Mutating a minibinder against a Chryseobacterium DUF4269 protein

The binder covered a largely hydrophobic surface on a DUF4269 domain-containing protein from Chryseobacterium, made of the target's N-terminal stretch, neighbouring strands and parts of its helices, with acidic side chains on the bordering loops. Nothing here was measured: the structures were predicted, and every binding outcome was inferred from them.

Target sequence: MGKLAEYDPLVVGSIPLAIDVPGSDLDIICKYDNKEGFIADLSEKFSKQESFNIYSSRIYGNPTVTADFVLEKVPFQIFGQEIPTKMQMGFRHLLIEQKILLDKDENFKAQIIALKKSGLKTEPAFCRLLGFAGNPYLEILKLET

Starting binder, 64 residues: MNYTREERIAKGLSEVFGAEQLAEVLKKNPDPNRRLKRMRLAFNKAVGGKYDRELAPVRRILAQ

Predicted starting complex, target first:
Amino acid sequence: MGKLAEYDPLVVGSIPLAIDVPGSDLDIICKYDNKEGFIADLSEKFSKQESFNIYSSRIYGNPTVTADFVLEKVPFQIFGQEIPTKMQMGFRHLLIEQKILLDKDENFKAQIIALKKSGLKTEPAFCRLLGFAGNPYLEILKLET
Amino acid sequence: MNYTREERIAKGLSEVFGAEQLAEVLKKNPDPNRRLKRMRLAFNKAVGGKYDRELAPVRRILAQ
Repeated sequence: MGKLAEYDPLVVGSIPLAIDVPGSDLDIICKYDNKEGFIADLSEKFSKQESFNIYSSRIYGNPTVTADFVLEKVPFQIFGQEIPTKMQMGFRHLLIEQKILLDKDENFKAQIIALKKSGLKTEPAFCRLLGFAGNPYLEILKLET
Repeated sequence: MNYTREERIAKGLSEVFGAEQLAEVLKKNPDPNRRLKRMRLAFNKAVGGKYDRELAPVRRILAQ
């Protein structure tokens, strides 16, 4: 029985895109029905992991729970929202970025990785190379098909 | 055992999802260049095929 089985989990972010750098998070998105129950469940299952931290916030109007911890020397980040995982920004970003990488060449991918090594996150790096100003997490959504 | 970073990622995924759910997630997840599938199968090989039964559907997907 998986620890996230009831939350329709998906892996997103730079690791499935093969544009991760040393220290990149392994990102997992989840759907919850009860926020306090989700916090309690993740705390029960993961609080013994190195550097465990869990908090709630609101991201673009959506209540969000974030859990961070280190497992197997890899930083994990779990995001939960009430909306289906395929509607979450993390999923939408993944599909958009996949299409961009398929349409561009290896030099573009190498430049994304170089920017990320310099300290940028994924969406800021894409927007830097594509010439988009503004909030990169929202601006990149304009490329959604 | 001294695992590579990719093997540690795959091992960590197995600890979070468990063997059955991980195979299901690997089948349905957007996996743009099949990296998650390849990482997990490589780790399974490194542990002597411990998860061969659970990962058979993933292996079939990659054979396409």

The binder's first helix lay against the hydrophobic patch, while its second helix, the following loop and the start of its third helix covered the adjoining surface. Each variant added one mutation to the parent sequence, meaning the best design up to that point, and was compared with it.

1. The first variant had valine in place of Arg40, a residue in the binder's third helix with no lasting target contact. Predicted binding was greatly improved. Val40 did not reach the target either, but the binder's loop adjusted: Pro30 gained a backbone hydrogen bond to target Gln98, and Pro32 traded target Leu17 for Leu102. The effect was presumably indirect, and these small changes hardly explained its size. Val40 was carried forward in the parent sequence.

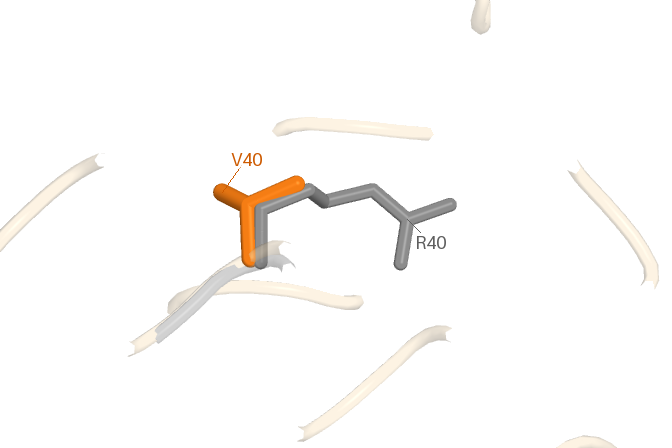
Valine in place of binder Arg40, with the old side chain gray and the new one orange; target residues, blue in these close-ups, are too distant to appear here. Dashes in these pictures mark polar contacts in a single prediction; the text follows the consensus of the predictions, so the two can differ.

2. Next came glutamate in place of Pro32, which sat in the binder's loop against target Gln98 and Leu102. This improved predicted binding. Glu32 kept both neighbours, while binder Asn33 gained a hydrogen bond to Gln98 and binder Val25 met target Pro9. Binder Arg5 lost its bond to the target's Val21 backbone, and binder Pro30 left target Phe91 and Leu94. A polar, more flexible residue may have let the loop settle better. Glu32 joined Val40 in the parent sequence.

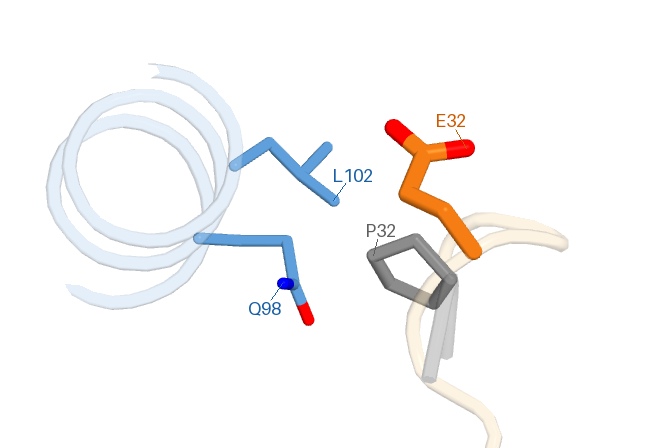
Glutamate in place of binder Pro32, beside target Gln98 and Leu102.

3. Isoleucine was put in place of binder Asn33, a loop residue that rested on target Pro16 and hydrogen-bonded to both its backbone and target Gln98. Predicted binding was sharply reduced. Ile33 found no stable partner, the binder shifted, and its Glu32 lost target Leu102. Isoleucine cannot replace the amide's hydrogen bonds, and its branching close to the backbone may have kept it from fitting in another way.

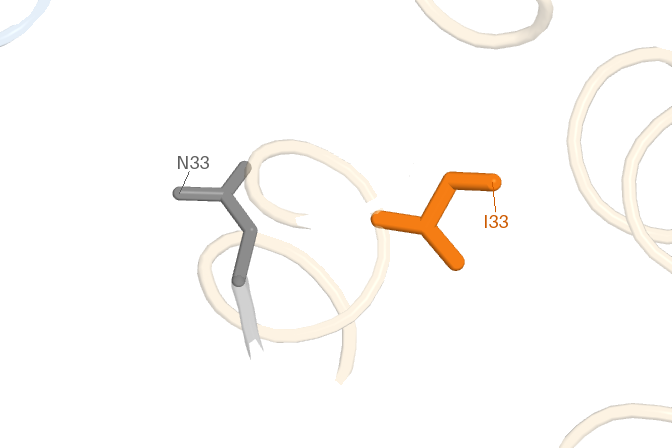
Isoleucine in place of binder Asn33, with the binders superimposed and no target residue near enough to draw.

4. Phenylalanine went in place of Lys28, which reached from the binder's second helix to form a salt bridge with target Asp8 and lie along target Leu10. The result was reduced predicted binding. Phe28 held neither contact, and binder Asn33 lost its bond to target Gln98, although binder Pro30 regained target Leu94. Lysine probably suited this spot because it offered both a greasy stem for the leucine and a charged tip for the aspartate.

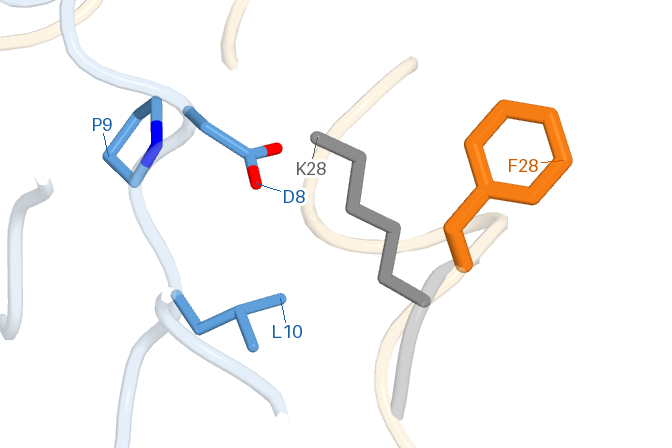
Phenylalanine in place of binder Lys28, near target Asp8, Pro9 and Leu10.

5. In the binder's first helix, Leu13 nestled against target Leu26. With tryptophan in place of Leu13, predicted binding was greatly reduced. The new ring touched target Val11 and Ile15, and the binder adopted a different pose. The likely trouble was bulk: the site was hydrophobic, but apparently too tight for an indole in the original arrangement.

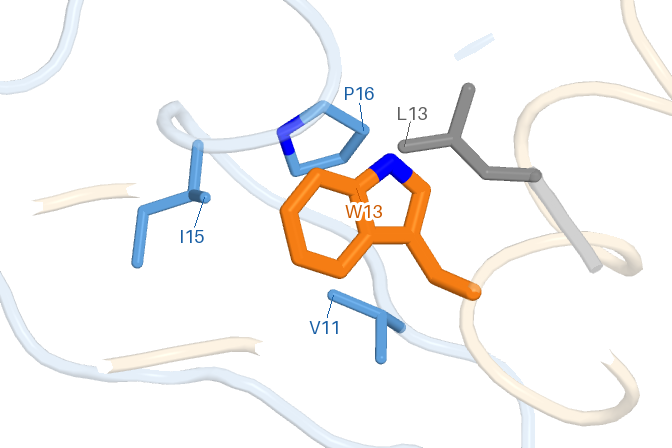
Tryptophan in place of binder Leu13, with the binders superimposed, near target Val11, Ile15 and Pro16.

6. This variant carried alanine in place of binder Glu32, the loop residue beside target Gln98 and Leu102. Predicted binding was reduced. Ala32 still touched both, and binder Pro30 added a contact with Gln98, so the contacts did not account for the drop. Losing a polar group at this position may have mattered.

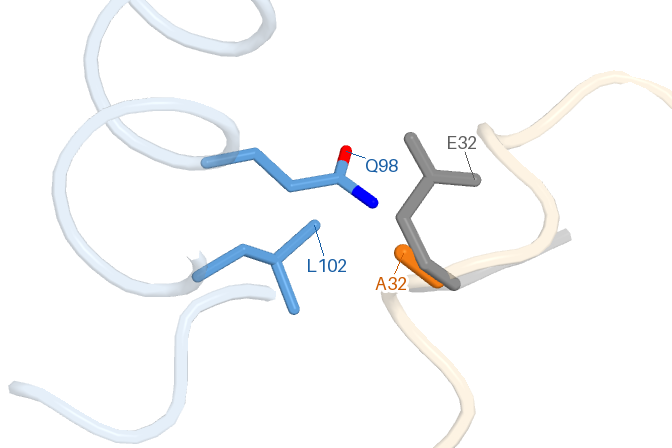
Alanine in place of binder Glu32, beside target Gln98 and Leu102.

7. Serine in place of binder Glu32 altered the same contact with target Gln98 and Leu102. It left predicted binding essentially unchanged. Ser32 touched only Leu102, so neither a long side chain nor a negative charge seemed necessary. Glutamate and serine share a polarity that proline and alanine lack, which may be what the position favored. The parent sequence kept Glu32.

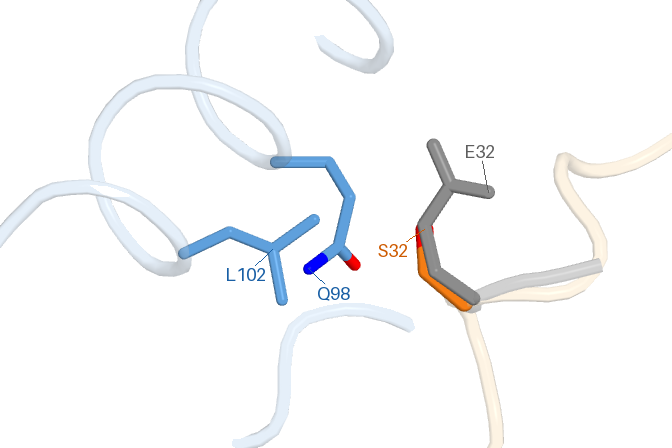
Serine in place of binder Glu32, with target Gln98 and Leu102.

8. Histidine was tried in place of binder Asn33, the hydrogen-bonding partner of target Pro16 and Gln98. Here predicted binding was reduced. His33 made no lasting contact; binder Val25 lost target Pro9 and binder Glu32 lost target Leu102, though binder Arg5 recovered its bond to the target's Val21 backbone. Histidine can form hydrogen bonds, but its ring probably could not present them where the smaller amide had.

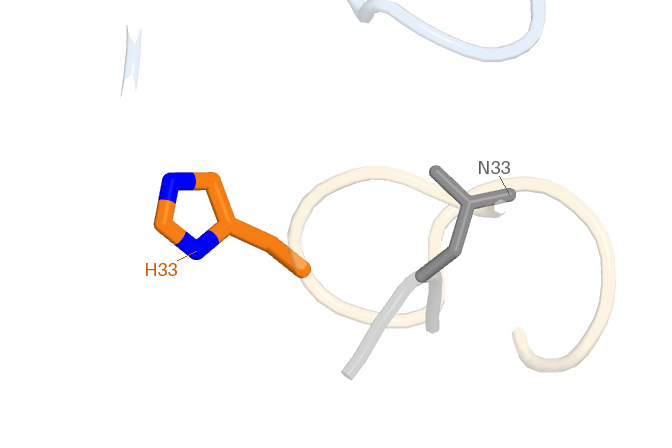
Histidine in place of binder Asn33, with the binders superimposed and no target residue within drawing range.

9. Arginine went in place of Leu36, which extended from the binder's third helix onto target Val11 and Pro16. A large reduction in predicted binding followed. In a different pose, Arg36 lay against target Ala18 and Asp20, bonding to the backbone of the former and forming a salt bridge with the latter. These attractive-looking polar contacts apparently could not make up for leucine's snug hydrophobic fit.

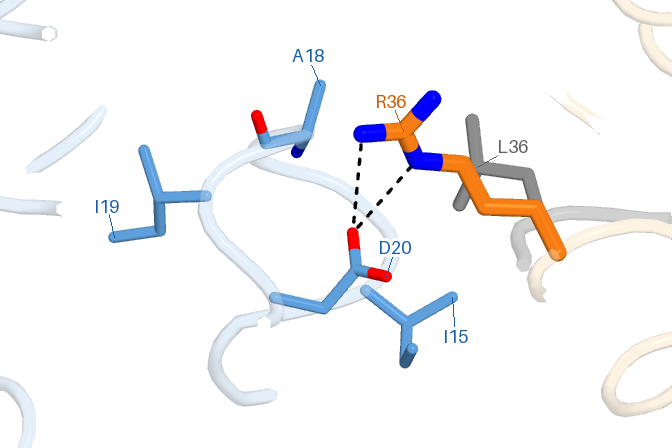
Arginine in place of binder Leu36, with the binders superimposed, near target Ile15, Ala18, Ile19 and Asp20.

10. Next door, binder Arg35 hydrogen-bonded to the backbone of target Ile15, touched target Ala18 and formed a salt bridge with target Asp20. With lysine in place of Arg35, predicted binding was about the same. Lys35 retained only the Ala18 contact. The arginine's polar bonds may have been worth less than they looked, or a positive charge near Asp20 may have sufficed. Arg35 stayed in the parent sequence.

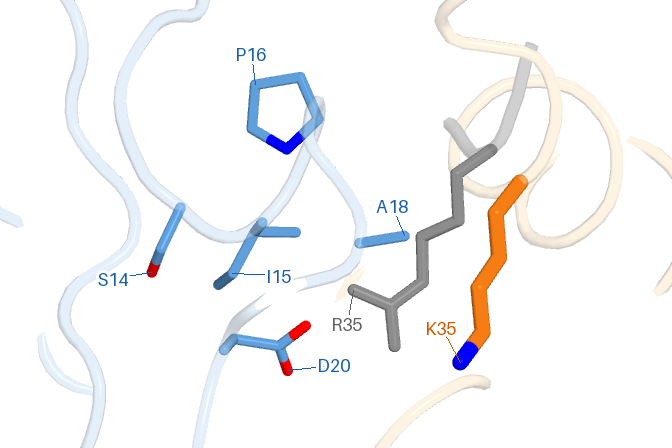
Lysine in place of binder Arg35, near target Ile15, Ala18 and Asp20.

11. Methionine in place of binder Leu36 changed the side chain covering target Val11 and Pro16. Predicted binding was strongly reduced. Met36 touched target Ile15 instead, and the binder slid, separating its Ile9 from target Ile15 and Leu26 and breaking the salt bridge from its Lys11 to target Glu72. Hydrophobicity alone was evidently not enough. Taken with the arginine variant, this suggested that leucine's compact, branched shape helped seat the binder.

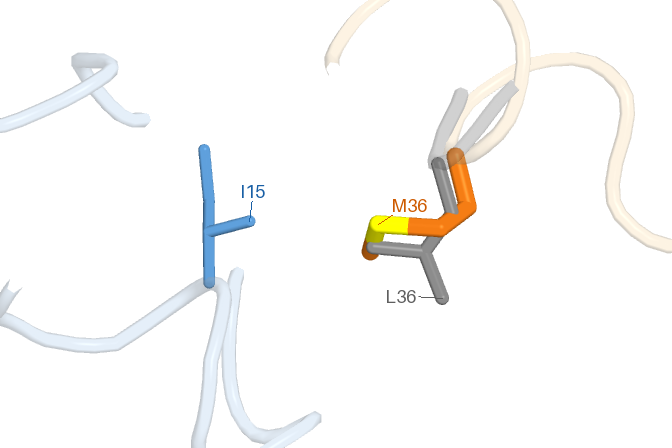
Methionine in place of binder Leu36, with the binders superimposed, beside target Ile15.

12. Tyrosine was put in place of Phe17, whose ring projected from the binder's first helix among target Leu4, Pro9, Val11 and Ile28. This greatly reduced predicted binding. The variant could not be placed reliably on the target, so its contacts could not be read. Tyrosine adds just a hydroxyl, but this nonpolar pocket probably offered it neither room nor a hydrogen-bonding partner.

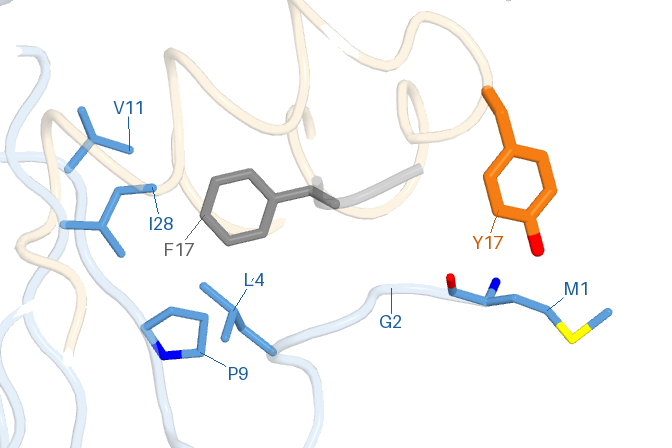
Tyrosine in place of binder Phe17, overlaid on the parent complex among target Leu4, Pro9, Val11 and Ile28.

13. Leucine in place of binder Asn33 removed the amide that bonded to target Pro16 and Gln98. Predicted binding came out effectively unchanged. Leu33 leaned against target Leu17, Leu94 and Gln98, while binder Glu32 lost target Leu102. Hydrophobic contact seemed to compensate for the missing hydrogen bonds, something isoleucine, with its different branching, had not achieved. The parent sequence retained Asn33.

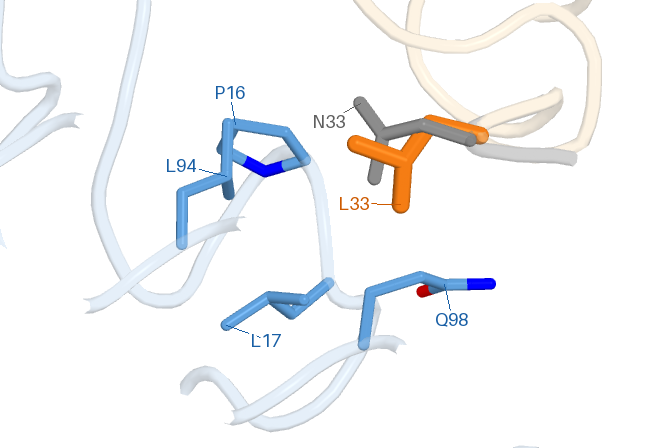
Leucine in place of binder Asn33, among target Pro16, Leu17, Leu94 and Gln98.

14. Glycine went in place of Glu15, in the binder's first helix, where the side chain had touched target Leu71 and Glu72 despite sharing the latter's charge. Predicted binding was reduced by a wide margin. No trustworthy placement of the binder emerged. Glycine removed the charge repulsion, but it also removed the side chain covering Leu71 and tends to destabilize helices; either could have been responsible.

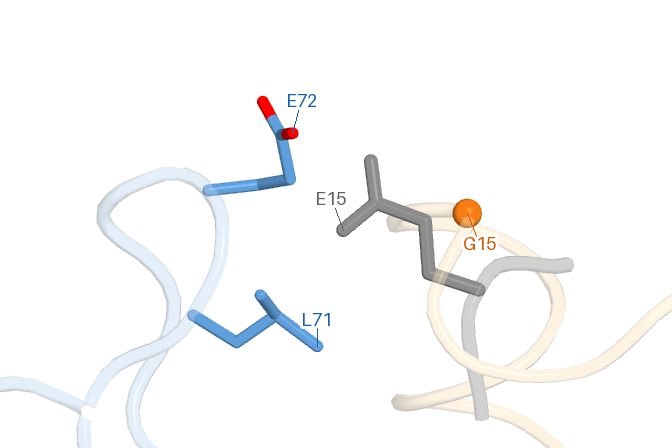
Glycine in place of binder Glu15, overlaid on the parent complex beside target Leu71 and Glu72.

15. Binder Ala10, also in the first helix, had no persistent target contact. Glutamate in place of Ala10 reduced predicted binding severely. Glu10 made no contact either, yet binder Arg8 lost its bond to the backbone of target Glu72, binder Lys11 lost its salt bridge to that residue, and binder Gln21 left target Ala5. The cause was unclear, though a larger, charged side chain may have disturbed how the binder's own helices fitted together.

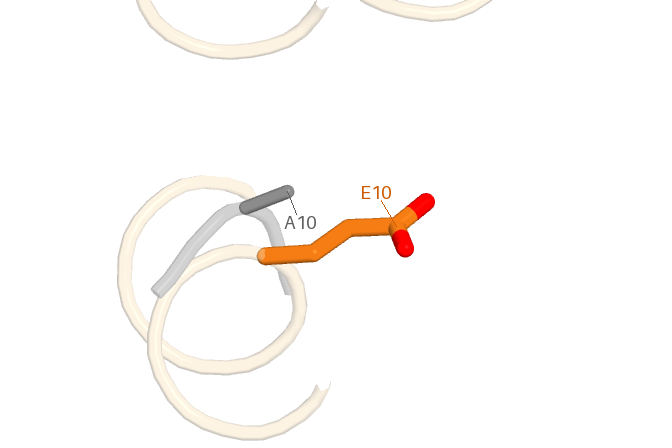
Glutamate in place of binder Ala10, with no target residue close enough to show.

16. Arginine in place of binder Asn33 again replaced the link to target Pro16 and Gln98. Predicted binding was reduced. Arg33 stretched to a salt bridge with target Glu106, which also brought it near the like charge of target Lys109. Binder Val25 lost target Pro9, while binder Arg5, Asn29 and Pro30 regained contacts with target Val21, Val11 and Phe91, respectively. The distant salt bridge was probably a poor substitute for the close fit that asparagine or leucine achieved.

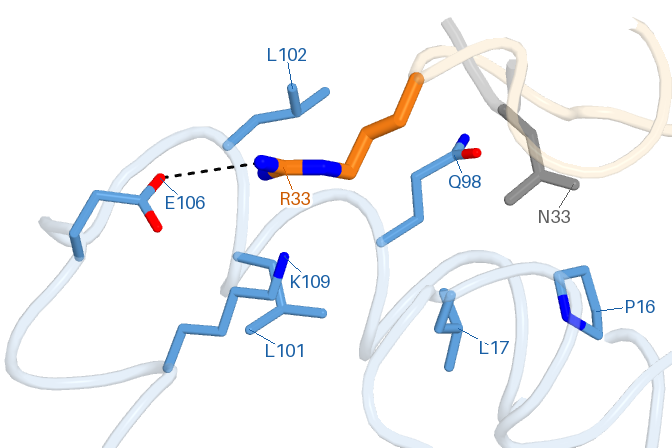
Arginine in place of binder Asn33, near target Pro16, Gln98, Glu106 and Lys109.

17. Arginine in place of binder Glu15 reversed the charge lying against target Leu71 and Glu72. Predicted binding was practically unchanged. Arg15 kept both contacts and turned the like-charge pairing into a salt bridge with Glu72. Since either charge served and glycine did not, a long, helix-friendly side chain seemed to matter more than its sign. Glu15 was retained.

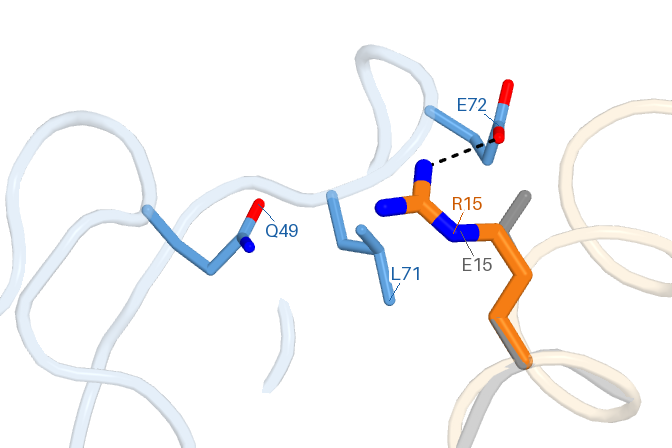
Arginine in place of binder Glu15, near target Gln49, Leu71 and Glu72.

The best design overall was the second variant, with valine in place of Arg40 and glutamate in place of Pro32. Its predicted binding was greatly improved over the starting binder, and its interface was modelled with confidence.

Final sequence: MNYTREERIAKGLSEVFGAEQLAEVLKKNPDENRRLKRMVLAFNKAVGGKYDRELAPVRRILAQ

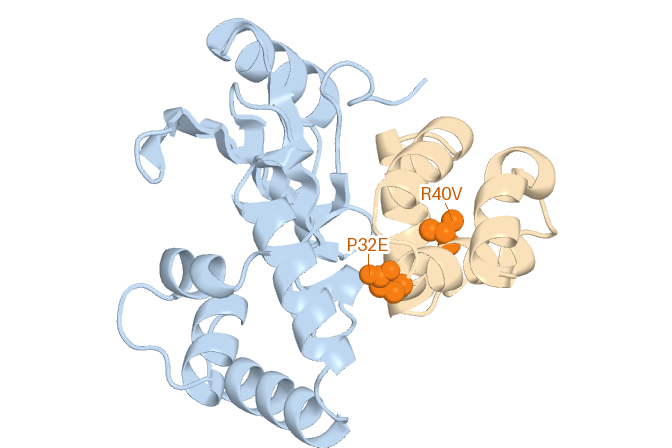
The final complex, with the target pale blue, the binder pale orange, and the binder's mutated Glu32 and Val40 side chains as orange spheres.

For this target, the predictions favored a closely fitted hydrophobic centre: binder Phe17 among target Leu4, Pro9, Val11 and Ile28, binder Leu13 against target Leu26, and binder Leu36 over target Val11 and Pro16. Extra bulk, an added hydroxyl, a charge or even a differently shaped hydrophobic side chain was costly where tried. Binder Ile9 and Val16 completed this surface but were never mutated.

Around the edge, the predictions favored binder Lys28 next to target Asp8, and a long side chain of either charge at binder position 15. Elsewhere in the binder, they accepted arginine or lysine at 35, glutamate or serine at 32, and asparagine or leucine at 33. They argued against phenylalanine at 28, glycine at 15, proline or alanine at 32, and isoleucine, histidine or arginine at 33. New salt bridges did not by themselves improve predicted binding. Positions without target contacts mattered too, with valine favored over arginine at 40 and alanine over glutamate at 10.